The binding site on this BON domain-containing protein from Cupriavidus poses a mixed chemical problem. Its strands offer backbone groups that need hydrogen-bond partners, while a helix presents bulky tryptophans and a methionine alongside charged side chains. A binder, here an 80-residue miniprotein, has to cover the greasy surface without leaving polar groups buried and unpaired.

Target sequence: MATQNYFGYVVRGSARPLADALFEASVSVERDGQTVILSGPLGSHRTLERAMAEGIAWGKVWIDMRELGYTDIRGSQRKTGLRTN

Starting binder: PNEVFFLVDLEGFSEENQARIISIRVSEEDGDYTFDVSYEDNGEVVEETVSLEEFMEMFGLSSAEIVELDDGRVFITFSP

A model of the two together, with the target as the first chain:
């Protein structure tokens, strides 16, 4: 597991061993001791270090979206809203 | 169905539900999302496969915002 502080969040990148000597990436993000983000699997990687780094990269993109505003992140954005009455 | 790489924002969930959710996997087929959720119920692990609407009803959520970036990353934010 790797950790990084980023805009007051703690980003924790994790790796889980898979068959075939691969590692499954995941991430969690905490603020003030509370987990605010959970991920599912974020892909398979050939080393533990790459899997943890990928998890951290995902968490930092999420923080960038929150801290810098959604329209400040380059690339096309698509939103789908669902509401229940 | 294709597995989707995603992050789920738990801030919209109640503290009880935040504490009991163990894992979430999301799959997408023809624009429809399917959630494989694992969570704790009365000390036991429960695993269910549900639609987006069923997932929201299960956890008391009234809206969802799904953002897909050009590189295929997906972020899901829910509101009560």
């Amino acid at each position: 597991m790797a950790t990084q502080n980023y805009f007051g969040y703690v980003v924790r990148g994790s790796a889980r061993p898979l068959a075939d000597a691969l590692f499954e990436a995941s991430v969690s993000v905490e603020r003030d001791g509370q987990t605010v983000i959970l991920s599912g699997p974020l892909g398979s990687h050939r080393t533990l270090e790459r899997a943890m780094a990928e998890g951290i990269a995902w968490g930092k993109v999420w923080i960038d979206m929150r801290e810098l505003g959604y329209t400040d992140i380059r690339g096309s954005q698509r939103k789908t809203g669902l509401r229940t009455n | 169905p294709n597995e989707v790489f995603f992050l789920v924002d738990l801030e919209g969930f109640s503290e009880e539900n935040q504490a009991r959710i163990i894992s979430i996997r999301v799959s997408e087929e023809d624009g429809d999302y399917t959630f494989d959720v694992s969570y704790e119920d009365n000390g036991e692990v429960v695993e269910e496969t549900v639609s987006l609407e069923e997932f929201m009803e299960m956890f008391g959520l009234s809206s969802a915002e799904i953002v897909e970036l050009d590189d295929g990353r997906v972020f899901i934010t829910f509101s009560p």

All structures and binding effects here are computed estimates that await experimental confirmation.

At the start, the binder's first strand pairs with the target strand around Leu38, its fifth strand pairs with the target's tail, and its sixth lies against the target helix. Each variant is made from, and compared with, the baseline, meaning the best design so far.

## Variant 1: Leu7Phe

Leu7Phe, in the binder's first strand, is expected to reduce affinity. Leu7 nestles among target Val27, Ile37, Ser39, Leu42 and Trp58. A rigid ring may be hard to accommodate there in this baseline, but the variant has no reliable bound structure against which to check that idea. Leucine stays.

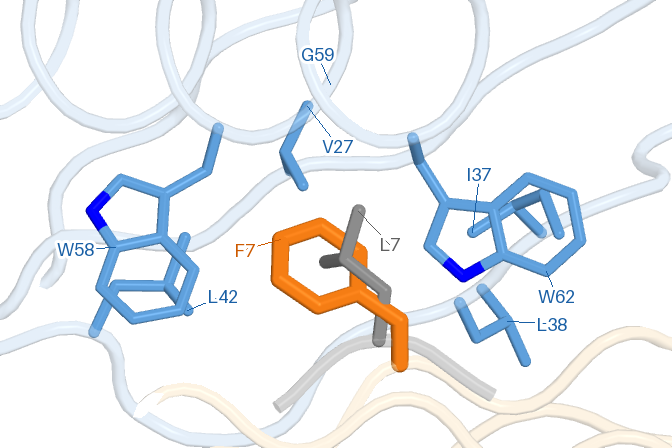
Leu7Phe, with the old side chain in gray, the new one in orange, and target residues including Val27, Ile37, Leu42 and Trp58 in blue. These views use one predicted model apiece and draw its polar contacts as dashes; the description keeps to bonds found in a majority of the models.

## Variant 2: Ile21Leu

The loop swap Ile21Leu leaves predicted binding about the same. Ile21 only grazes target Leu38, and the leucine version cannot be placed with confidence. Moving a branch on so peripheral a side chain plausibly matters little, and the baseline stands.

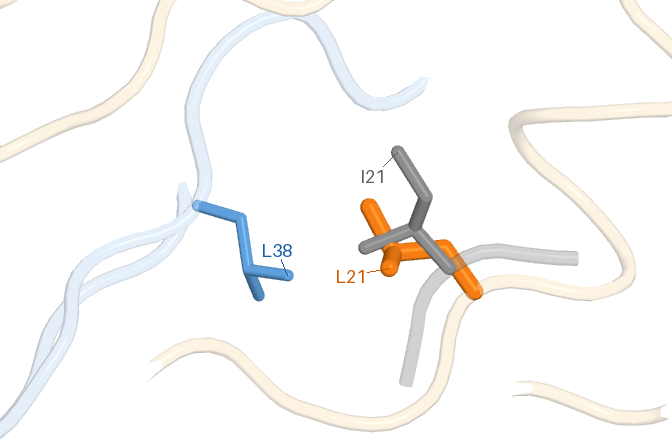
Ile21Leu beside target Leu38.

## Variant 3: Val67Trp

Val67Trp, in the fifth strand, comes out level in the prediction. Valine rests against target Met65, while the placement of the much larger indole is uncertain. The extra hydrophobic surface brings no evident benefit and is not kept.

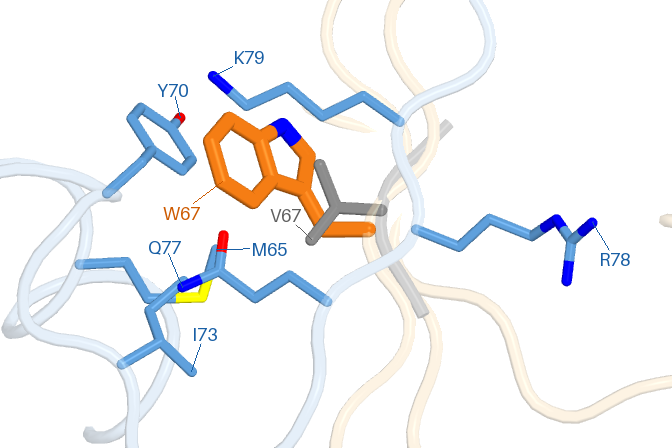
Val67Trp with target Met65, Tyr70, Ile73 and Lys79.

## Variant 4: Thr77Ile

No appreciable change in affinity is expected from Thr77Ile, in the sixth strand. Threonine has no consistent target partner, whereas isoleucine reaches target Tyr70, and binder Arg73 gains a salt bridge to target Glu54. The contacts do not explain why these additions fail to help. Thr77 remains.

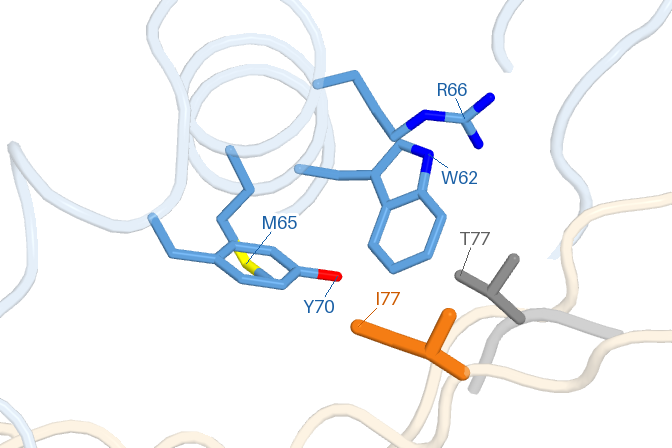
Thr77Ile near target Trp62, Met65, Arg66 and Tyr70.

## Variant 5: Asp9Asn

With Asp9Asn in the first strand, the design is predicted to bind more tightly. Aspartate lies against target Ile37 and forms a salt bridge with target Arg66. The similarly sized but neutral asparagine keeps the packing and gives up the bridge. Along the same strand, binder Phe6 gains a backbone hydrogen bond with target Gly40, while binder Leu7 loses touch with target Leu42.

Better strand pairing may outweigh the lost charge pair, since salt bridges often repay little more than the cost of shedding water. Asn9 enters the baseline.

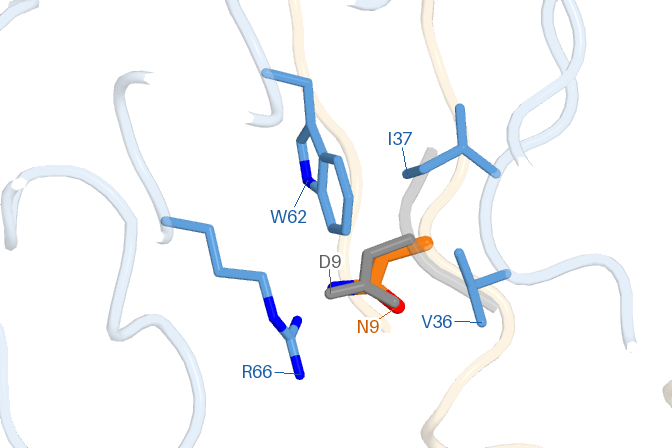
Asp9Asn with target Val36, Ile37, Trp62 and Arg66.

## Variant 6: Thr77Trp

Thr77Trp comes out behind in the prediction. Where threonine makes no lasting contact, tryptophan lies against target Trp62, Met65 and Tyr70, but binder Arg73 loses its contact with target Val61. The bulky ring may disturb how the sixth strand sits on the helix. As with isoleucine here, touching more of the target brings no predicted reward, so threonine stays.

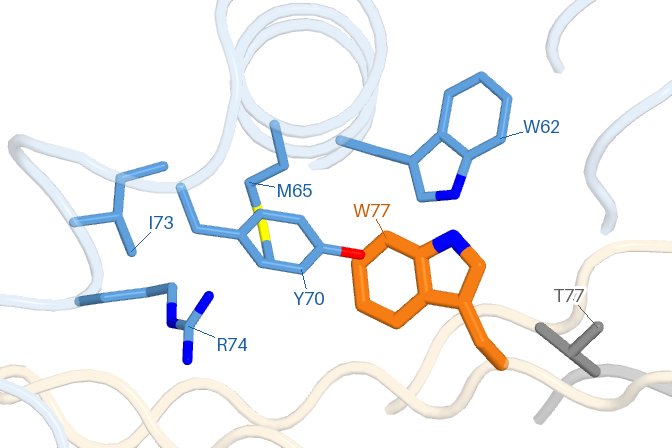
Thr77Trp among target Trp62, Met65, Tyr70 and Ile73.

## Variant 7: Glu11Asp

Shortening a loop side chain with Glu11Asp gives a predicted loss. In the baseline, Glu11 touches target Val36 and forms a salt bridge with target Arg66. Aspartate carries the same charge on a chain one methylene shorter and may not reach as well, though no dependable model of the complex confirms this. Glutamate is retained.

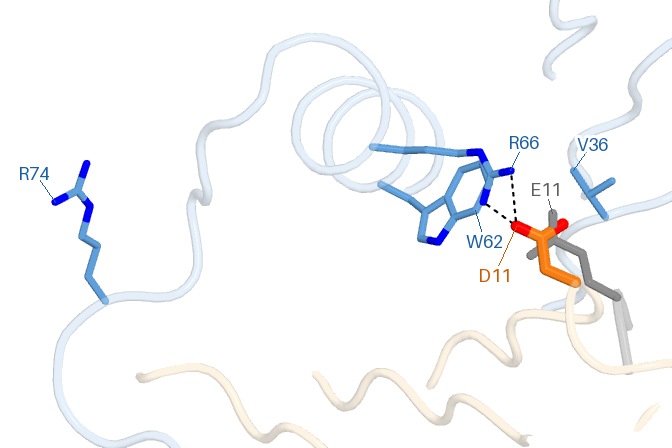
Glu11Asp with target Val36, Trp62, Arg66 and Arg74.

## Variant 8: Gln18Arg

Gln18Arg, in the first helix, is expected to enhance affinity. Glutamine only brushes target Gln34 and Thr35, whereas the longer arginine, rich in hydrogen-bond donors, bonds to Gln34. The target's tail also engages more closely: binder Met56 meets target Thr84, and binder Ser62 and Ala64 regain backbone hydrogen bonds with target Thr84 and Leu82, respectively. The benefit may therefore be partly local and partly a matter of overall seating. Arg18 is carried forward.

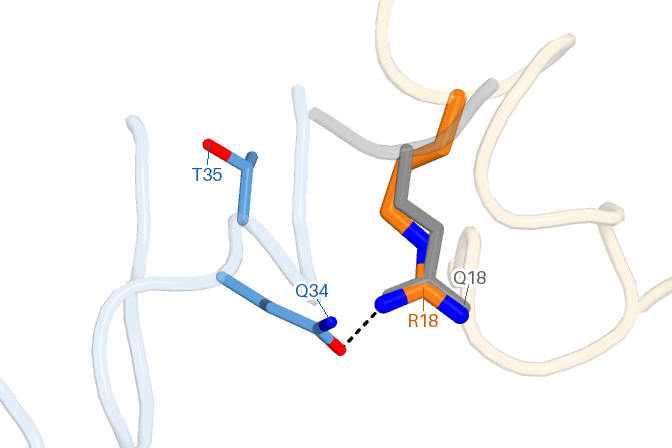
Gln18Arg beside target Gln34 and Thr35.

## Variant 9: Asn9Trp/Met56Leu/Leu61Ser

The Asn9Trp/Met56Leu/Leu61Ser variant is expected to be a far weaker binder. In the baseline, Asn9 contacts target Ile37, Met56 in the second helix rests on target Thr84, and the backbone of loop residue Leu61 hydrogen-bonds to that same threonine. No trustworthy bound arrangement emerges after the swaps. They may upset both the first strand and the hold on the target's tail, but none can be blamed alone, and all are dropped.

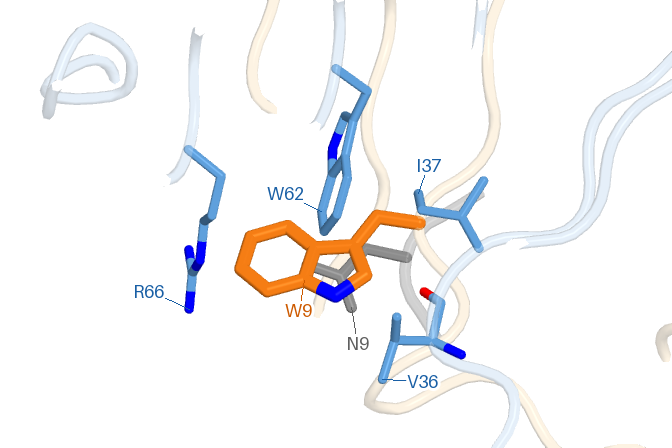
Asn9Trp with target Val36, Ile37, Trp62 and Arg66.

## Variant 10: Leu69Thr

Predicted affinity holds roughly steady with Leu69Thr, in the fifth strand. Both side chains touch target Ile73, suggesting that a smaller, more polar residue can serve. Hydrogen bonds from binder Ser62, Glu68 and Asp70 to the backbone of target Thr84, Arg78 and Ser76, respectively, disappear, and it is unclear why this costs so little. Leucine stays.

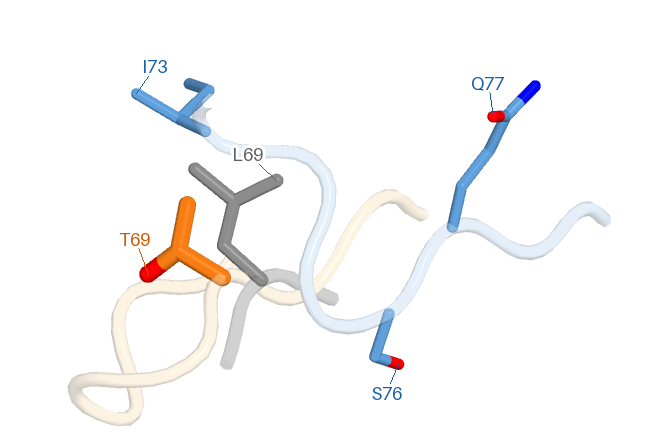
Leu69Thr near target Ile73, Ser76 and Gln77.

## Variant 11: Phe6Tyr/Leu61Phe/Leu69Phe

Phe6Tyr/Leu61Phe/Leu69Phe is predicted to bind more weakly. Tyr6 preserves the contacts with target Ser39 and Gly40, backbone bond included, and adds target Pro41, while binder Leu10 picks up target Thr35. Phe69 trades target Ile73 for Met65, and Phe61 loses the backbone hydrogen bond to target Thr84.

Binder Ser62, Val67 and Asp70 also lose interactions with target Thr84, Lys79 and Ser76, respectively. A looser hold on the tail may outweigh the new packing, though the swaps' individual effects cannot be separated. None is kept.

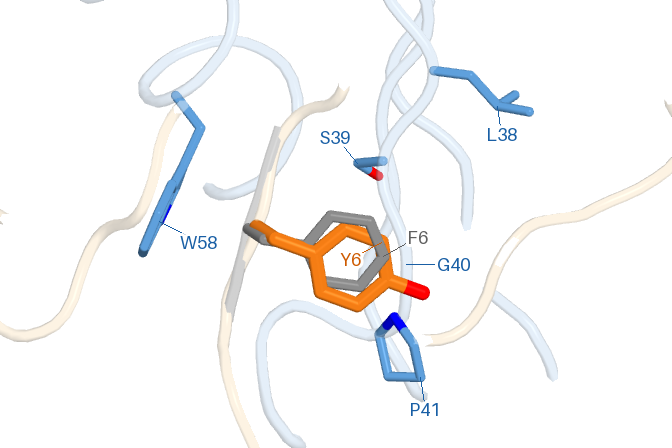
Phe6Tyr with target Ser39, Gly40, Pro41 and Trp58.

## Variant 12: Arg73Phe

Arg73Phe, in the sixth strand, comes out ahead in the prediction. Arginine lies against target Trp58 and Val61, and phenylalanine against Trp58 alone. Binder Leu10 gains target Thr35, while binder Glu3, Phe5 and Phe6 lose contact with target Pro41, Trp58 and Ser39, respectively.

The amount of contact does not explain the result. More plausibly, a nonpolar side chain suits this hydrophobic patch because it has no charge to desolvate. Phe73 joins the baseline.

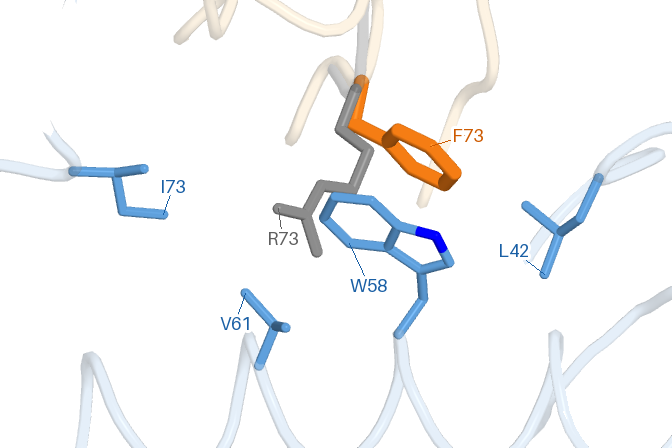
Arg73Phe with target Leu42, Trp58, Val61 and Ile73.

## Variant 13: Leu7Phe

On the present baseline, Leu7Phe makes essentially no difference to predicted binding. Leucine now touches only target Ile37 and Ser39, and the ring extends that reach to target Leu42 and Trp58. Meanwhile binder Asp70 loses its contact with target Gly75 and a hydrogen bond to the backbone of target Ser76.

The same swap is a predicted loss in the starting design, so the intervening changes may have made room for it. Leu7 stays.

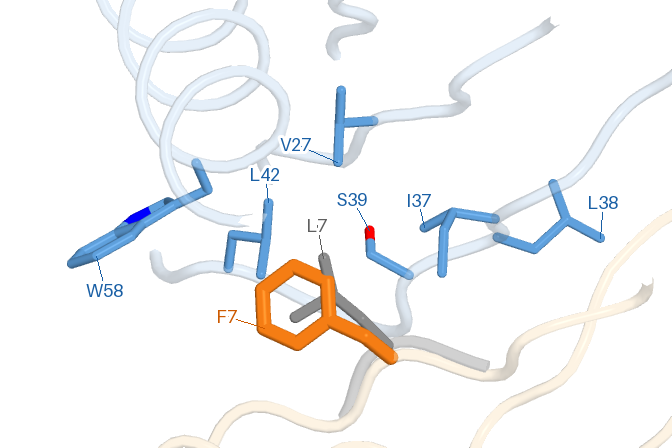
Leu7Phe among target Ile37, Ser39, Leu42 and Trp58.

## Variant 14: Val67Ile

Val67Ile is about even with the baseline in the prediction. Valine now leans on target Lys79, and isoleucine adds target Gln77. Both are beta-branched residues suited to a strand, and an extra methyl group against flexible polar side chains probably buys little. Valine remains.

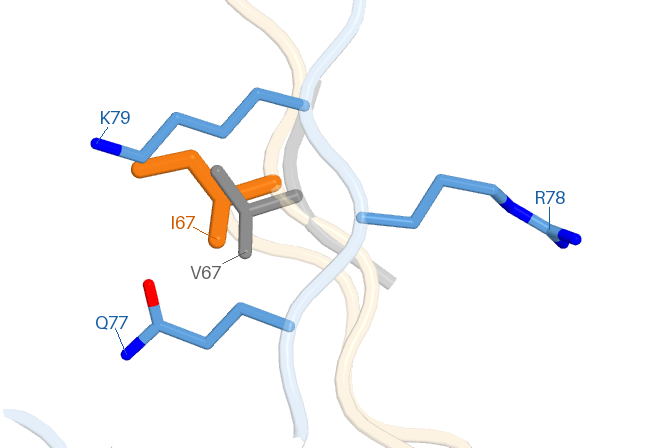
Val67Ile beside target Gln77, Arg78 and Lys79.

## Variant 15: Ile24Ser/Leu61His/Glu68Tyr

Together, Ile24Ser/Leu61His/Glu68Tyr are expected to reduce affinity. In the second strand, Ile24 packs against target Leu38, whereas serine merely skims target Pro41. His61 loses the backbone bond to target Thr84. In the fifth strand, Glu68 holds target Arg78 through both backbone pairing and a salt bridge, while tyrosine lies against target Gly75 instead.

The binder shifts on the target. Its Phe5, Phe6 and Leu10 gain packing, but its Arg18 loses the bond to target Gln34, and its Met56 and Ser62 lose interactions with target Thr84. Release of the tail is again a plausible cause, with no single swap isolated. The baseline is unchanged.

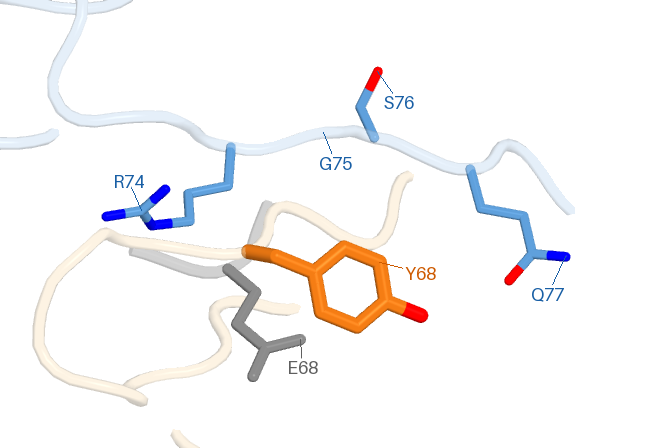
Glu68Tyr, with the old binder laid onto the new pose, near target Arg74, Gly75, Ser76 and Gln77.

## Variant 16: Phe5Trp/Asp70Thr/Phe73Val

Phe5Trp/Asp70Thr/Phe73Val yields a predicted gain. In the first strand, Trp5 keeps phenylalanine's contacts with target Leu42 and Gly43 and extends to target Glu54 and Trp58. The smaller Val73 still touches that tryptophan. In the fifth strand, Thr70 gives up aspartate's hydrogen bonds with target Ser76 and its packing there and at Gly75, only brushing target Arg74 and Ser76.

A larger residue at binder position 5 and a smaller one at 73 may share the surface of target Trp58 more comfortably, but the credit belongs to the combination. All three swaps are kept.

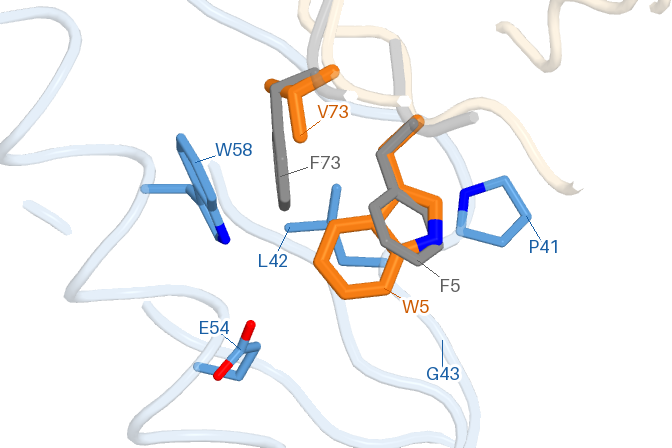
Phe5Trp and Phe73Val with target Leu42, Gly43, Glu54 and Trp58.

## The resulting design

The best design overall is variant 16, which carries Phe5Trp/Asp9Asn/Gln18Arg/Asp70Thr/Arg73Val relative to the start. It is expected to be a far stronger binder than the starting design, and its interface is modelled with confidence.

Final sequence: PNEVWFLVNLEGFSEENRARIISIRVSEEDGDYTFDVSYEDNGEVVEETVSLEEFMEMFGLSSAEIVELTDGVVFITFSP

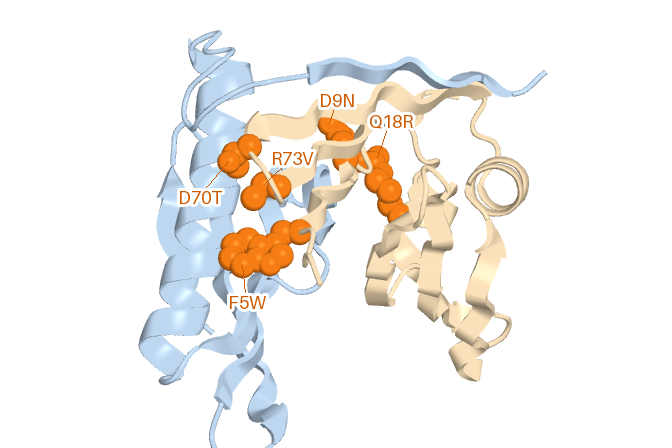
The final complex, with the target in pale blue, the binder in pale orange, and the side chains that differ from the start as orange spheres.

## What this target asks of a binder

The predictions favor backbone pairing along two stretches of the target. Binder Phe6, Val8 and Leu10 pair with target Gly40, Leu38 and Val36, while binder Ser62, Ala64, Ile66 and Glu68 pair with target Thr84, Leu82, Thr80 and Arg78. Nonpolar side chains cover the target helix: binder Trp5, Leu7 and Val73 gather around Trp58, and binder Phe75 lies on target Trp62 and Met65.

At the binder's polar positions, the predictions prefer neutral asparagine to aspartate at 9, the longer glutamate to aspartate at 11, facing target Arg66, and arginine to glutamine at 18, beside target Gln34.

They give no reason to add bulk at binder positions 7, 67 or 77, where larger residues are neutral or unfavorable even when they touch more of the target. They also argue against combinations that disturb the loop holding the target's tail: every variant replacing binder Leu61 comes out behind in the prediction, although that position is never changed alone.